# Sigma Factor Binder: Questions at the Interface

The target is a bacterial RNA polymerase sigma factor; the sequence may be one domain of it.

Target sequence: MVTKEQFERELGSVIDPAFGYAVRLSGGNRVDAGDLLQEGVLAAYKGRETFTPGTNFKAWFFRILTNSLYRKVGKKQLDTVSIDADPEPYLYMQARDAGLSGNEDPAELLFDKIDGAEVLAALDGLPADFREVSSLYFTGEMSYDEIAETLDIPVGTVRSRLHRARKLLQVALWDVAVRRGLVEDVSHA

Starting binder sequence: MLSELRKVFLRLYTFFNSNEKMSPEEQREILSAFKEYAESAKNEDEKFLVVINLEQFIRLFKRNALDSEEAEELLAELEDLKDKVREEFYSQ

Predicted complex (target, then binder):
């Protein structure tokens, strides 16, 4: 059983990435994210005796945040939409035609050219299942195992969802890069 | 009491993921809001929220605003306030 002081230190160490995660869960709305975070902090404190010392505190706390959101909006409202096409080959063709071919990953080139705040905002446009895992990975700074524990899903599911989320982000960030004039759009007439 | 929490939190989120500098007027307003927030906290749950929110704000403030003597004075006042509330929280 953790002391109040130990619980304070554990929670304090994860609160920054937790707010970033709450913003993503709230669709970029910082006021809603703040309310979610304050509710989560209080719920975690009141339920602190359910935390098992020696286990992953970050995963335990982020699970409280995730569950709090899903109780408010219902998990079924966050179900994914089917994605028909793999966008990665399409992005490679655009990069090649824009002269960005070679050994470089198109997503890495875009990440280097695009502000981190815009990358985080692109997470908000992902379907819920992909947004959930990618938000935990990028803003929560969680390992695949920690994400699997937080969401109570197999680690293989985490890996496949992150792979898919990365492809969706590549498409979204390419559109941003075109609008910013960082690359030329050669994808259509 | 909870209205004080909302005032403080609303100001906190303006600096998240921001390189914006806090004006001296904003600094004084935020310190005043935190003082009201700390004063209004009367039970263990509320004092815990004060401590956690002060820790969060201090970290964000250090990232975004430490570039003047006035900002350093504000930080020192926030740290003192946090220590005071923590002492009250743990003395219960």
């Amino acid at each position: 059983m953790v002391t109040k002081e130990q619980f304070e230190r554990e929670l304090g160490s994860v609160i920054d990435p937790a707010f970033g995660y709450a913003v993503r869960l709230s669709g970029g709305n910082r006021v809603d994210a703040g309310d979610l975070l304050q509710e989560g902090v209080l719920a975690a404190y009141k339920g602190r005796e359910t935390f098992t010392p020696g286990t992953n505190f970050k995963a335990w706390f982020f699970r409280i945040l995730t569950n709090s959101l899903y109780r408010k909006v219902g998990k079924k409202q966050l179900d994914t939409v089917s994605i028909d096409a793999d966008p990665e080959p399409y992005l490679y063709m655009q990069a090649r035609d824009a002269g960005l071919s070679g050994n470089e990953d198109p997503a890495e080139l875009l990440f280097d050219k695009i502000d981190g705040a815009e990358v985080l905002a692109a997470l908000d446009g992902l379907p819920a299942d992909f947004r959930e895992v990618s938000s935990l990975y990028f803003t929560g700074e969680m390992s695949y195992d920690e994400i699997a524990e937080t969401l109570d899903i197999p680690v293989g599911t985490v890996r496949s969802r992150l792979h898919r989320a990365r492809k969706l982000l590549q498409v979204a960030l390419w559109d941003v890069a075109v609008r910013r004039g960082l690359v030329e759009d050669v994808s259509h007439a | 009491m909870l209205s004080e929490l909302r005032k403080v939190f609303l100001r906190l989120y303006t600096f998240f993921n921001s390189n914006e500098k806090m004006s001296p007027e904003e600094q004084r307003e935020i310190l005043s809001a935190f003082k009201e927030y700390a004063e209004s906290a009367k039970n263990e749950d509320e004092k815990f929220l004060v401590v956690i929110n002060l820790e969060q704000f201090i970290r964000l403030f250090k990232r975004n605003a430490l570039d003047s003597e006035e900002a350093e004075e504000l930080l020192a006042e926030l740290e003192d306030l946090k220590d005071k509330v923590r002492e009250e929280f743990y003395s219960q």

Every structure here is modelled, and every verdict on binding is a prediction drawn from a score of that modelled interface, not a measurement.

## The loop after helix 1, and helix 3

Would L12I/F16K/L60I/R86Q make the binder better? In the parent sequence, Leu12 and Phe16 sit in the loop after helix 1 and Leu60 sits in helix 3, none with a steady target contact. Arg86, in helix 4, forms a salt bridge with target Glu8.

Prediction: Probably not; it looks unchanged, and the parent sequence stays as it is. Lys16 now forms a salt bridge with target Asp16, but binder Arg59 loses its own salt bridge to that same residue. Gln86 only grazes Glu8, while Ile12 and Ile60 still touch nothing steadily. One charge pair seems to have replaced another, which may be why little changes overall.

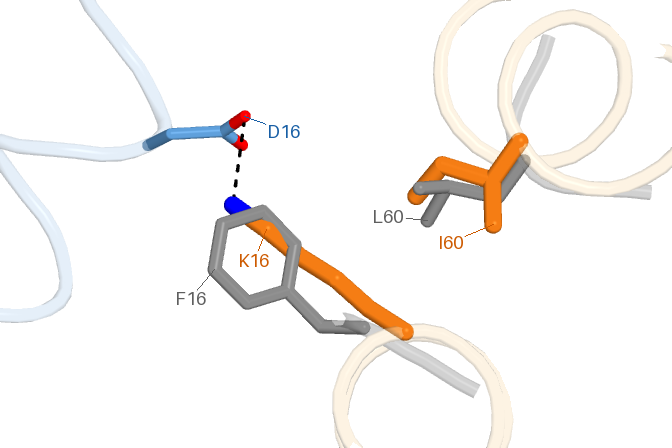
Close-up of F16K and L60I, with the old binder laid onto the new pose: old side chains gray, new ones orange, and target Asp16 blue. Dashes in these pictures mark polar contacts in a single prediction; only those that persist from model to model count as bonds in the text.

Quick sanity check on F16L/E44P: gain, loss, or wash? Phe16 again has no steady contact. Glu44, in helix 3, is busy: it forms salt bridges with target Lys4 and Arg48, and both hydrogen-bonds to and packs against target Tyr45.

Prediction: Loss, and a large one. The parent sequence is kept. The model cannot place this variant reliably, so there are no new contacts to read. Proline fits poorly inside a helix, so E44P is a likely culprit, though F16L is not tested separately.

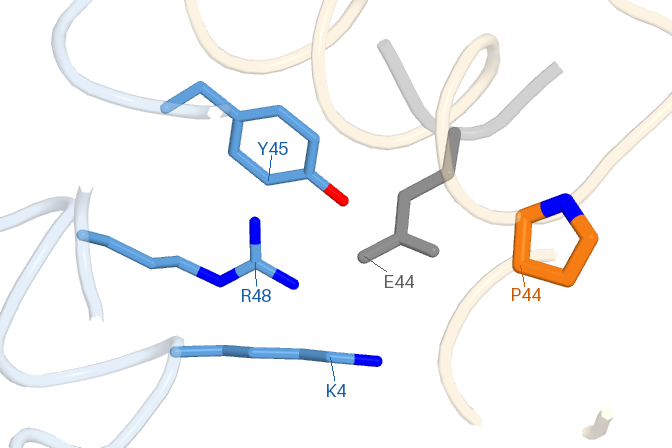
Close-up of E44P, with target Lys4, Tyr45 and Arg48.

What does Y13M/T14A/E44R/R63A do to the strength of the complex? Tyr13, in the loop, packs against target Arg30, and its neighbour Thr14 has no steady contact. Glu44 holds the salt bridges and Tyr45 contacts just described. Arg63, further along helix 3, only brushes target Asp16.

Prediction: Weakens it, by a wide margin, so the parent sequence stands. Again the modelled pose is too uncertain to give trustworthy contacts. E44R would put a positive charge near target Lys4 and Arg48, where repulsion is a plausible problem, but four mutations arrive together and none can be blamed alone.

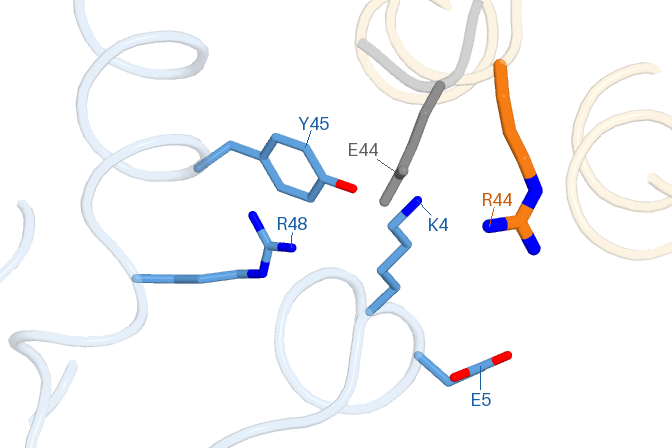
Close-up of E44R, with target Lys4, Glu5, Tyr45 and Arg48.

Is binding to the target preserved in the D45E variant? Binder Asp45 sits in helix 3, next to Glu44, and packs against target Leu42 and Lys46. The mutation keeps the negative charge and lengthens the side chain.

Prediction: Preserved and improved. This is the only mutation in the variant, so the gain belongs to it, and Glu45 joins the parent sequence. Glu45 still packs against target Lys46, and it trades Leu42 for target Tyr45. The likely reason is that the longer side chain has more reach while its charge still suits the nearby lysine.

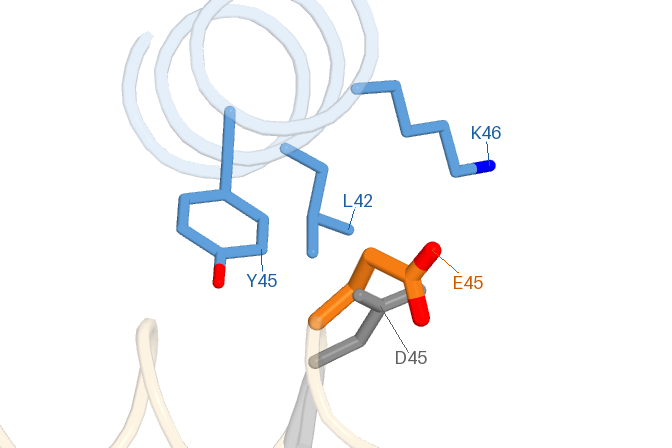
Close-up of D45E, with target Leu42, Tyr45 and Lys46.

## Helix 4 and the start of helix 1

If you can, please tell me: with the N17D/R86E variant, does the binder become less sticky toward the target? Asn17, in the loop, just grazes target Arg30. Arg86 has its salt bridge with target Glu8, which R86E would replace with a negative charge facing another.

Prediction: No, it looks equally sticky, and neither mutation is carried forward. Asp17 forms a salt bridge with Arg30. Glu86 packs against Glu8 despite the like charges, binder Val51 also packs there, and binder Glu55 is no longer a like-charged neighbour of Glu8. The salt bridge gained at one end may offset the one lost at the other.

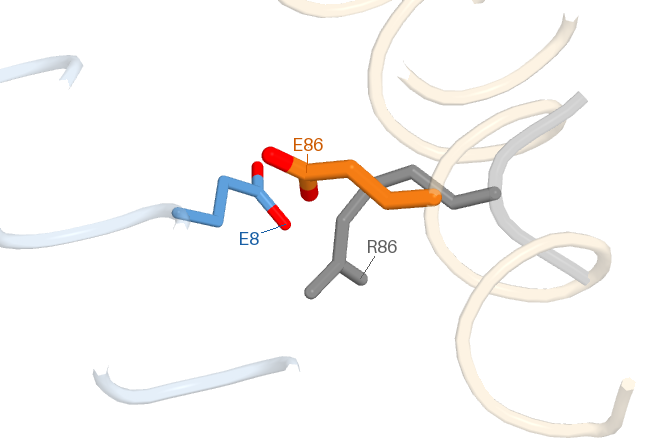
Close-up of R86E, with target Glu8.

Would L5M/F9Y/R63I/F89D make the binder better? Leu5 and Phe9 sit in helix 1: Leu5 lightly touches target Gln38, and Phe9 packs against Gly34. Arg63 has no steady contact. Phe89, in helix 4, packs against target Lys4 and Tyr45, and its backbone hydrogen-bonds to Lys4.

Prediction: Probably not; it looks far worse, and the parent sequence is kept. Some contacts look attractive: Met5 packs on Gln38, Tyr9 on target Phe19, and Asp89 forms a salt bridge with Lys4. Yet Phe89's packing on Tyr45 is gone, as is Glu44's salt bridge with Arg48. Losing a large nonpolar ring at position 89 may cost more than the new charge pair returns, but the mutations are not separated.

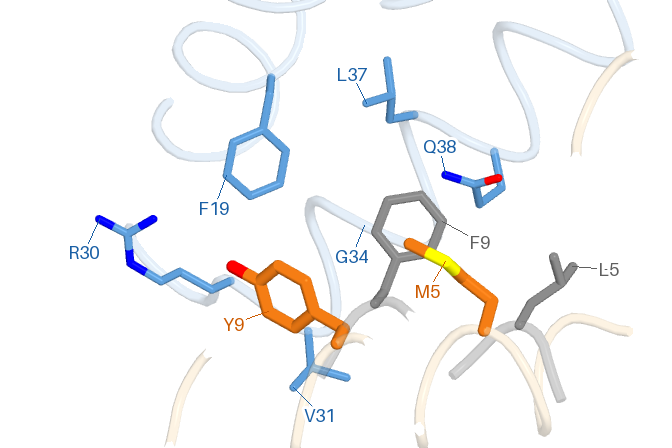
Close-up of F9Y and L5M, with target Phe19, Arg30, Val31, Gly34, Leu37 and Gln38.

Quick sanity check on Y37E/R86Y/Y90F/Q92F: gain, loss, or wash? Tyr37, in helix 2, has no steady contact. Arg86 pairs with target Glu8. Tyr90, also in helix 4, packs against target Lys4 and Glu5 and hydrogen-bonds to Glu8. Gln92, at the tail, barely reaches Lys4.

Prediction: Loss, again a large one, with nothing carried forward. Tyr86 merely skims Glu5, and Phe90 keeps its packing but not its hydrogen bond. Glu37 makes no steady contact, and Phe92 does no more than Gln92 did. Phenylalanine lacks tyrosine's hydroxyl, so the missing bond to Glu8 may contribute. A new salt bridge from binder Arg63 to target Asp16 does not rescue the variant.

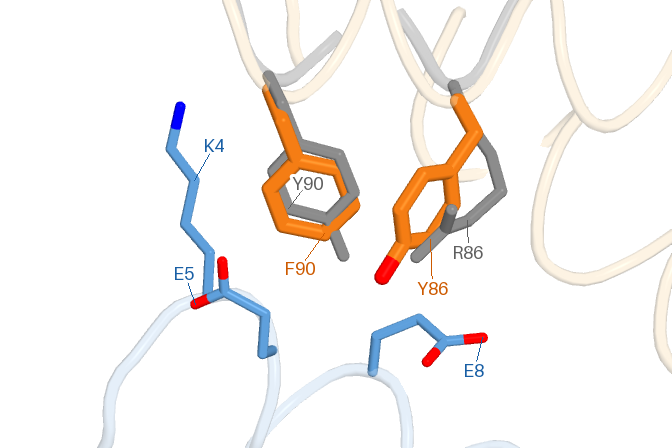
Close-up of Y90F and R86Y, with target Lys4, Glu5 and Glu8.

What does L2H do to the strength of the complex? Leu2 lies at the start of helix 1 and has no steady contact with the target in this parent sequence. The mutation exchanges a nonpolar side chain for a more polar one.

Prediction: Nothing notable, and Leu2 is retained. His2 makes no steady contact either, although neighbouring Met1 now packs against target Gln38. A side chain that is idle both before and after the change would be expected to matter little.

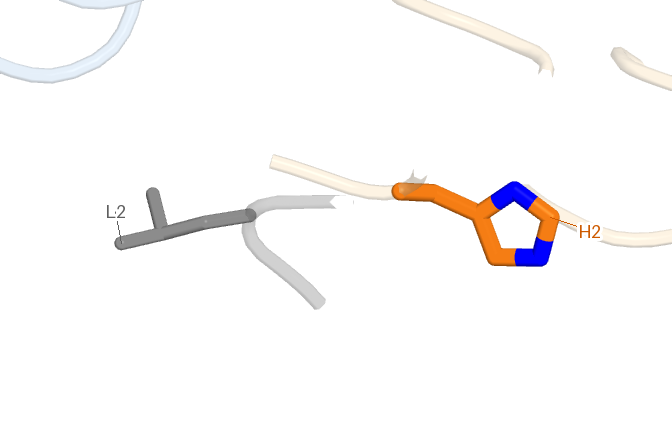
Close-up of L2H, with the old binder laid onto the new pose and no target residue close enough to be drawn.

## The loop, the middle of helix 3, and helix 1

Is binding to the target preserved in the Y13R/V51I variant? Tyr13, in the loop, now packs against target Phe19 and Gly34. Val51, in helix 3, only lightly touches target Glu8. One mutation brings in a positive charge; the other slightly enlarges a nonpolar side chain.

Prediction: Preserved and improved. Both mutations enter the parent sequence. Arg13 packs against target Arg30 and Val31, and Ile51 now packs against Glu8. Ile51's extra bulk may help it make that fuller contact, but the pair is tested together, so the gain cannot be divided between them.

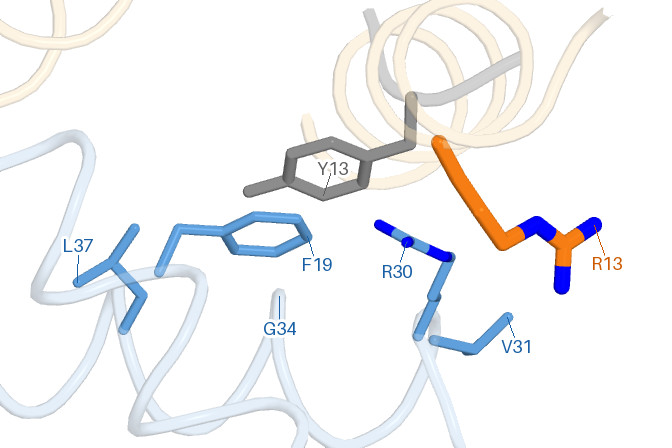
Close-up of Y13R, with target Phe19, Arg30, Val31, Gly34 and Leu37.

If you can, please tell me: with the F16K/K47L/D67K/R86E variant, does the binder become less sticky toward the target? Phe16, in the loop, packs against target Phe19 in this parent sequence. Lys47 (helix 3) and Asp67 (a later loop) have no steady contact. Arg86 holds its salt bridge with target Glu8.

Prediction: No, it becomes stickier, and all four mutations are carried forward. The local contacts do not explain this: Lys16, Leu47 and Lys67 touch nothing steadily, and Glu86 sits near the like-charged Glu8. Elsewhere, binder Arg6 gains packing on Gly34, Phe9 on Ile15, and Leu10 on Phe19. That added packing may be part of the answer, but no single mutation can claim it.

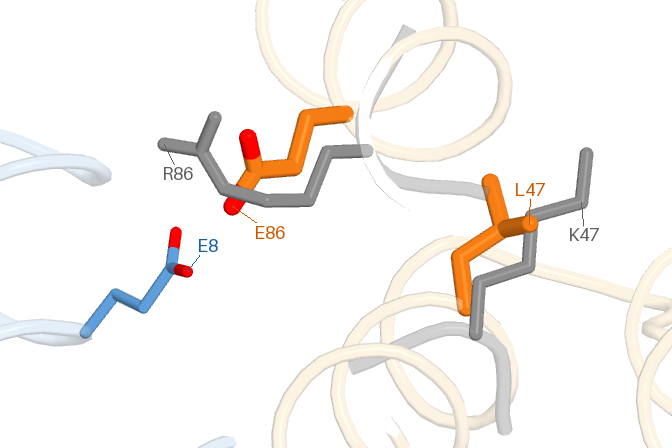
Close-up of R86E and K47L, with target Glu8.

Would L2E/R6M/T14V/F48M make the binder better? Leu2 now packs against target Gln38. Arg6, also in helix 1, forms a salt bridge with target Asp35 and packs on Val31, Gly34 and Asp35. Thr14 grazes Arg30. Phe48, in helix 3, packs against target Phe7, Glu8, Leu11, Val41 and Tyr45.

Prediction: Probably not; it looks far worse, and the parent sequence is unchanged. Glu2 and Val14 have no steady contact. Met6 keeps only the packing on Gly34, and Met48 no longer packs on Glu8 or Val41. Methionine carries no charge to pair with Asp35, one likely cost among several that remain tangled together.

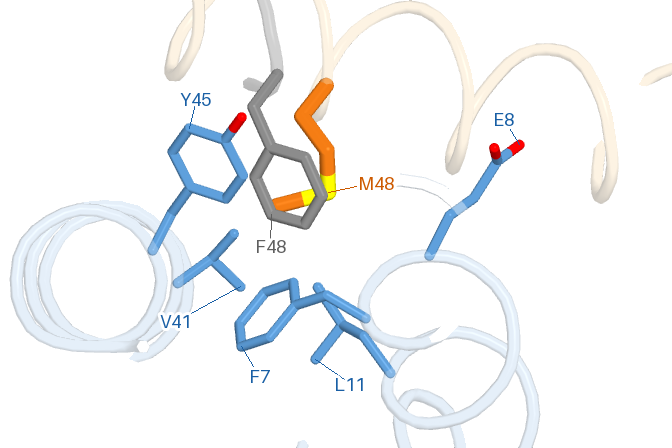
Close-up of F48M, with target Phe7, Glu8, Leu11, Val41 and Tyr45.

Quick sanity check on Q56Y: gain, loss, or wash? Gln56 sits in helix 3. Its side chain hydrogen-bonds to the backbone of target Gly12 and packs against Ile15.

Prediction: Loss, a plain one, and Gln56 stays. Tyr56 still packs on Ile15, adds packing on target Asp16 and hydrogen-bonds to it. But its bond to Gly12 is gone, and helix 1 gives up packing by Leu2 on Gln38, Arg6 on Gly34 and Phe9 on Ile15. The new polar contact apparently does not repay those losses.

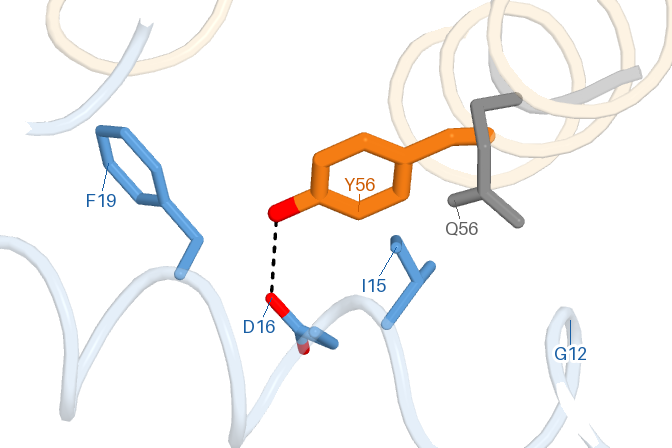
Close-up of Q56Y, with target Gly12, Ile15, Asp16 and Phe19.

## Helix 1 against the ends of helices 3 and 4

What does L5Y do to the strength of the complex? Leu5, in helix 1, only brushes target Gln38. Tyrosine is larger, aromatic and able to hydrogen-bond.

Prediction: Weakens it, plainly, and Leu5 stays. Tyr5 itself looks productive, packing on Gly34 and Gln38 and hydrogen-bonding to the backbone of Gly34. Meanwhile Leu2 loses its packing on Gln38, and Arg6 loses its packing on Val31 and Gly34. The bulkier side chain may gain its contacts at its neighbours' expense.

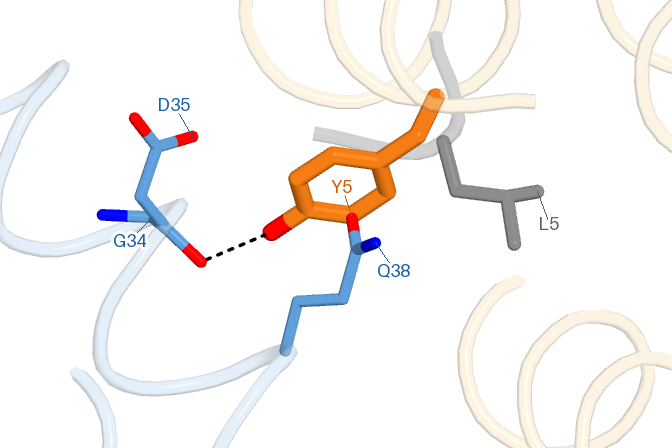
Close-up of L5Y, with target Gly34, Asp35 and Gln38.

Is binding to the target preserved in the E79K/F89L variant? Glu79, in helix 4, has no steady contact. Phe89 packs against target Lys4 and Tyr45, with its backbone hydrogen-bonded to Lys4.

Prediction: Yes, essentially preserved, though neither mutation is adopted. Lys79 remains without a steady contact. Leu89 touches Lys4 and Tyr45 only lightly, and the backbone hydrogen bond is lost, while binder Leu2 gains packing on target Leu42. Leucine is smaller than phenylalanine but still nonpolar, which may be enough here.

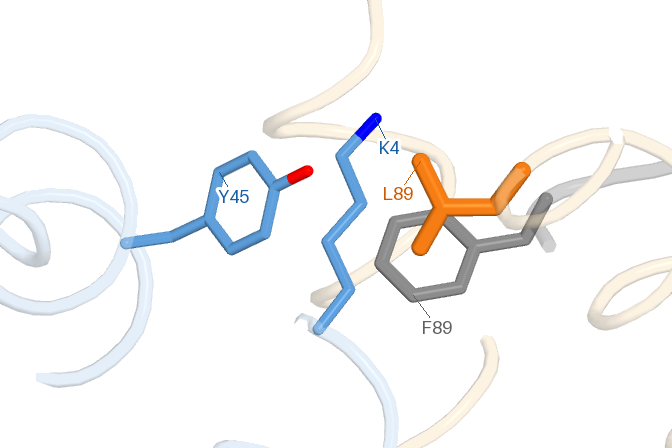
Close-up of F89L, with target Lys4 and Tyr45.

If you can, please tell me: with the S3V/F9W/E44W/F89D variant, does the binder become less sticky toward the target? Ser3 barely meets target Asp35. Phe9 packs against Ile15, Phe19 and Leu37. Glu44 keeps its salt bridges with Lys4 and Arg48 and its contacts with Tyr45, and Phe89 keeps its packing and backbone hydrogen bond.

Prediction: Yes, much less sticky, so the parent sequence is kept. The model offers no dependable arrangement, and the contacts therefore cannot explain the drop. Three of the four mutations replace well-engaged residues, and the variant does not show which matters most.

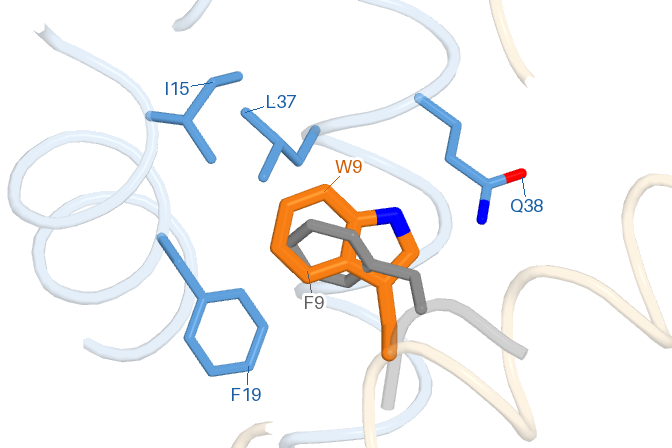
Close-up of F9W, with target Ile15, Phe19, Leu37 and Gln38.

Would Q56A make the binder better? Gln56 still hydrogen-bonds to the backbone of target Gly12 and packs against Ile15. Alanine is small and has no polar side-chain group.

Prediction: Probably not; it looks worse, and Gln56 remains. Ala56 keeps packing on Ile15 but cannot make the side-chain hydrogen bond. Binder Arg59 bonds to the Gly12 backbone instead, and Arg63 gains a salt bridge with Asp16, yet Leu2 and Arg6 lose packing in helix 1. As with Q56Y, glutamine's own bond to Gly12 is lost, which may be part of the cost.

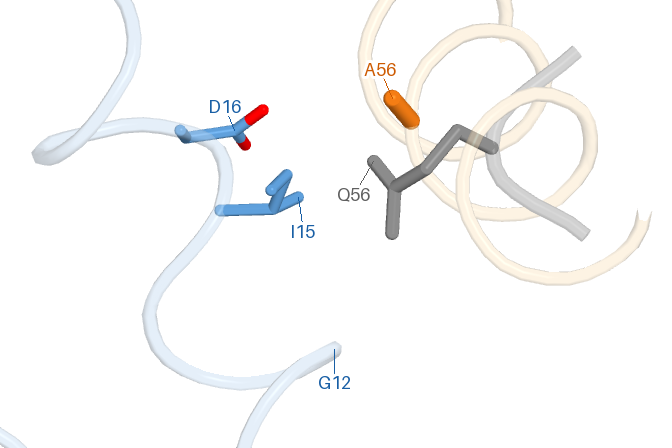
Close-up of Q56A, with target Gly12, Ile15 and Asp16.

Quick sanity check on E44I: gain, loss, or wash? Glu44 has its salt bridges with target Lys4 and Arg48, plus packing and a hydrogen bond at Tyr45. Isoleucine can offer only nonpolar contact.

Prediction: Wash. Glu44 stays in the parent sequence. Ile44 still packs against Tyr45, and the backbone of binder Gln92 now hydrogen-bonds to Lys4. Nonpolar contact with the tyrosine ring may make up for the lost charge pairs.

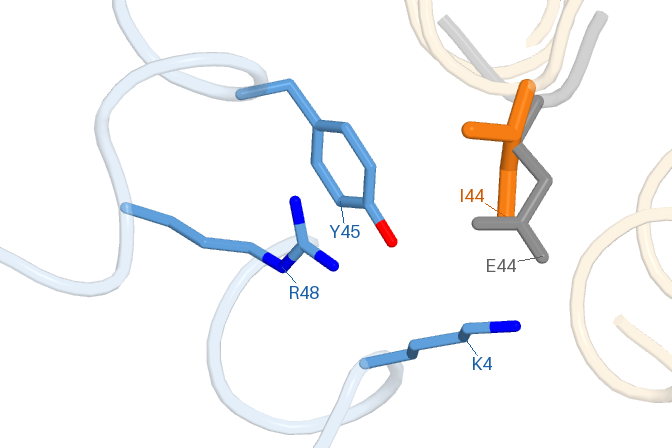
Close-up of E44I, with target Lys4, Tyr45 and Arg48.

The best design overall is therefore the parent sequence carrying D45E, Y13R, V51I, F16K, K47L, D67K and R86E. It is predicted to be far better than the start, with a confidently modelled interface.

Final binder sequence: MLSELRKVFLRLRTFKNSNEKMSPEEQREILSAFKEYAESAKNEEELFLVIINLEQFIRLFKRNALKSEEAEELLAELEDLKDKVEEEFYSQ

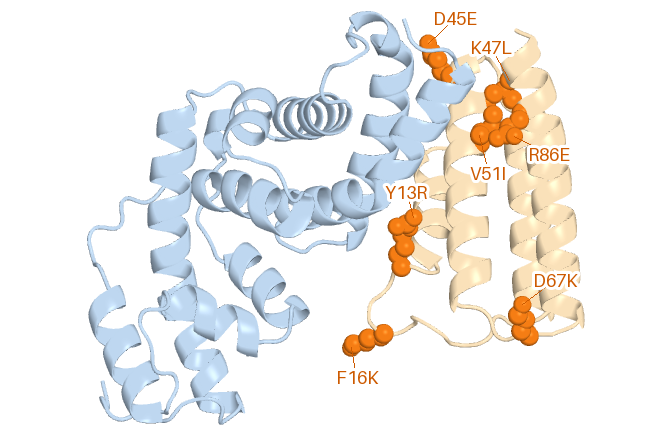
The whole final complex, with the target pale blue, the binder pale orange, and side chains that differ from the start shown as orange spheres.

## What this target wants from a binder

The predictions favor a nonpolar centre. Binder Phe48, Leu49 and Ile52 pack around target Leu11 and Val41, while Phe9 meets Ile15, Phe19 and Leu37. Replacements at Phe9 and Phe48 appear only in much weaker variants, always with other mutations, so keeping them is cautious advice.

The clearest lessons come from mutations tested alone. Position 45 favors glutamate over aspartate, near target Lys46. Position 56 favors glutamine over both tyrosine and alanine, and position 5 favors leucine over tyrosine. New contacts at one residue do not guarantee a better whole.

Around the edge, charge matters less uniformly. Arg6 suits target Asp35, and Arg13 arrives with an improvement shared with V51I. Position 44 accepts glutamate or isoleucine; proline, arginine and tryptophan there are best avoided, though each was tested in company. Position 86 does not seem to need its salt bridge, since glutamine and glutamate both appear in variants that hold up. Position 89 seems to want a nonpolar side chain: leucine is tolerated alongside E79K, while aspartate appears twice in much weaker variants. Tyr90, which both packs and hydrogen-bonds, is sensibly kept, although its own contribution is never isolated.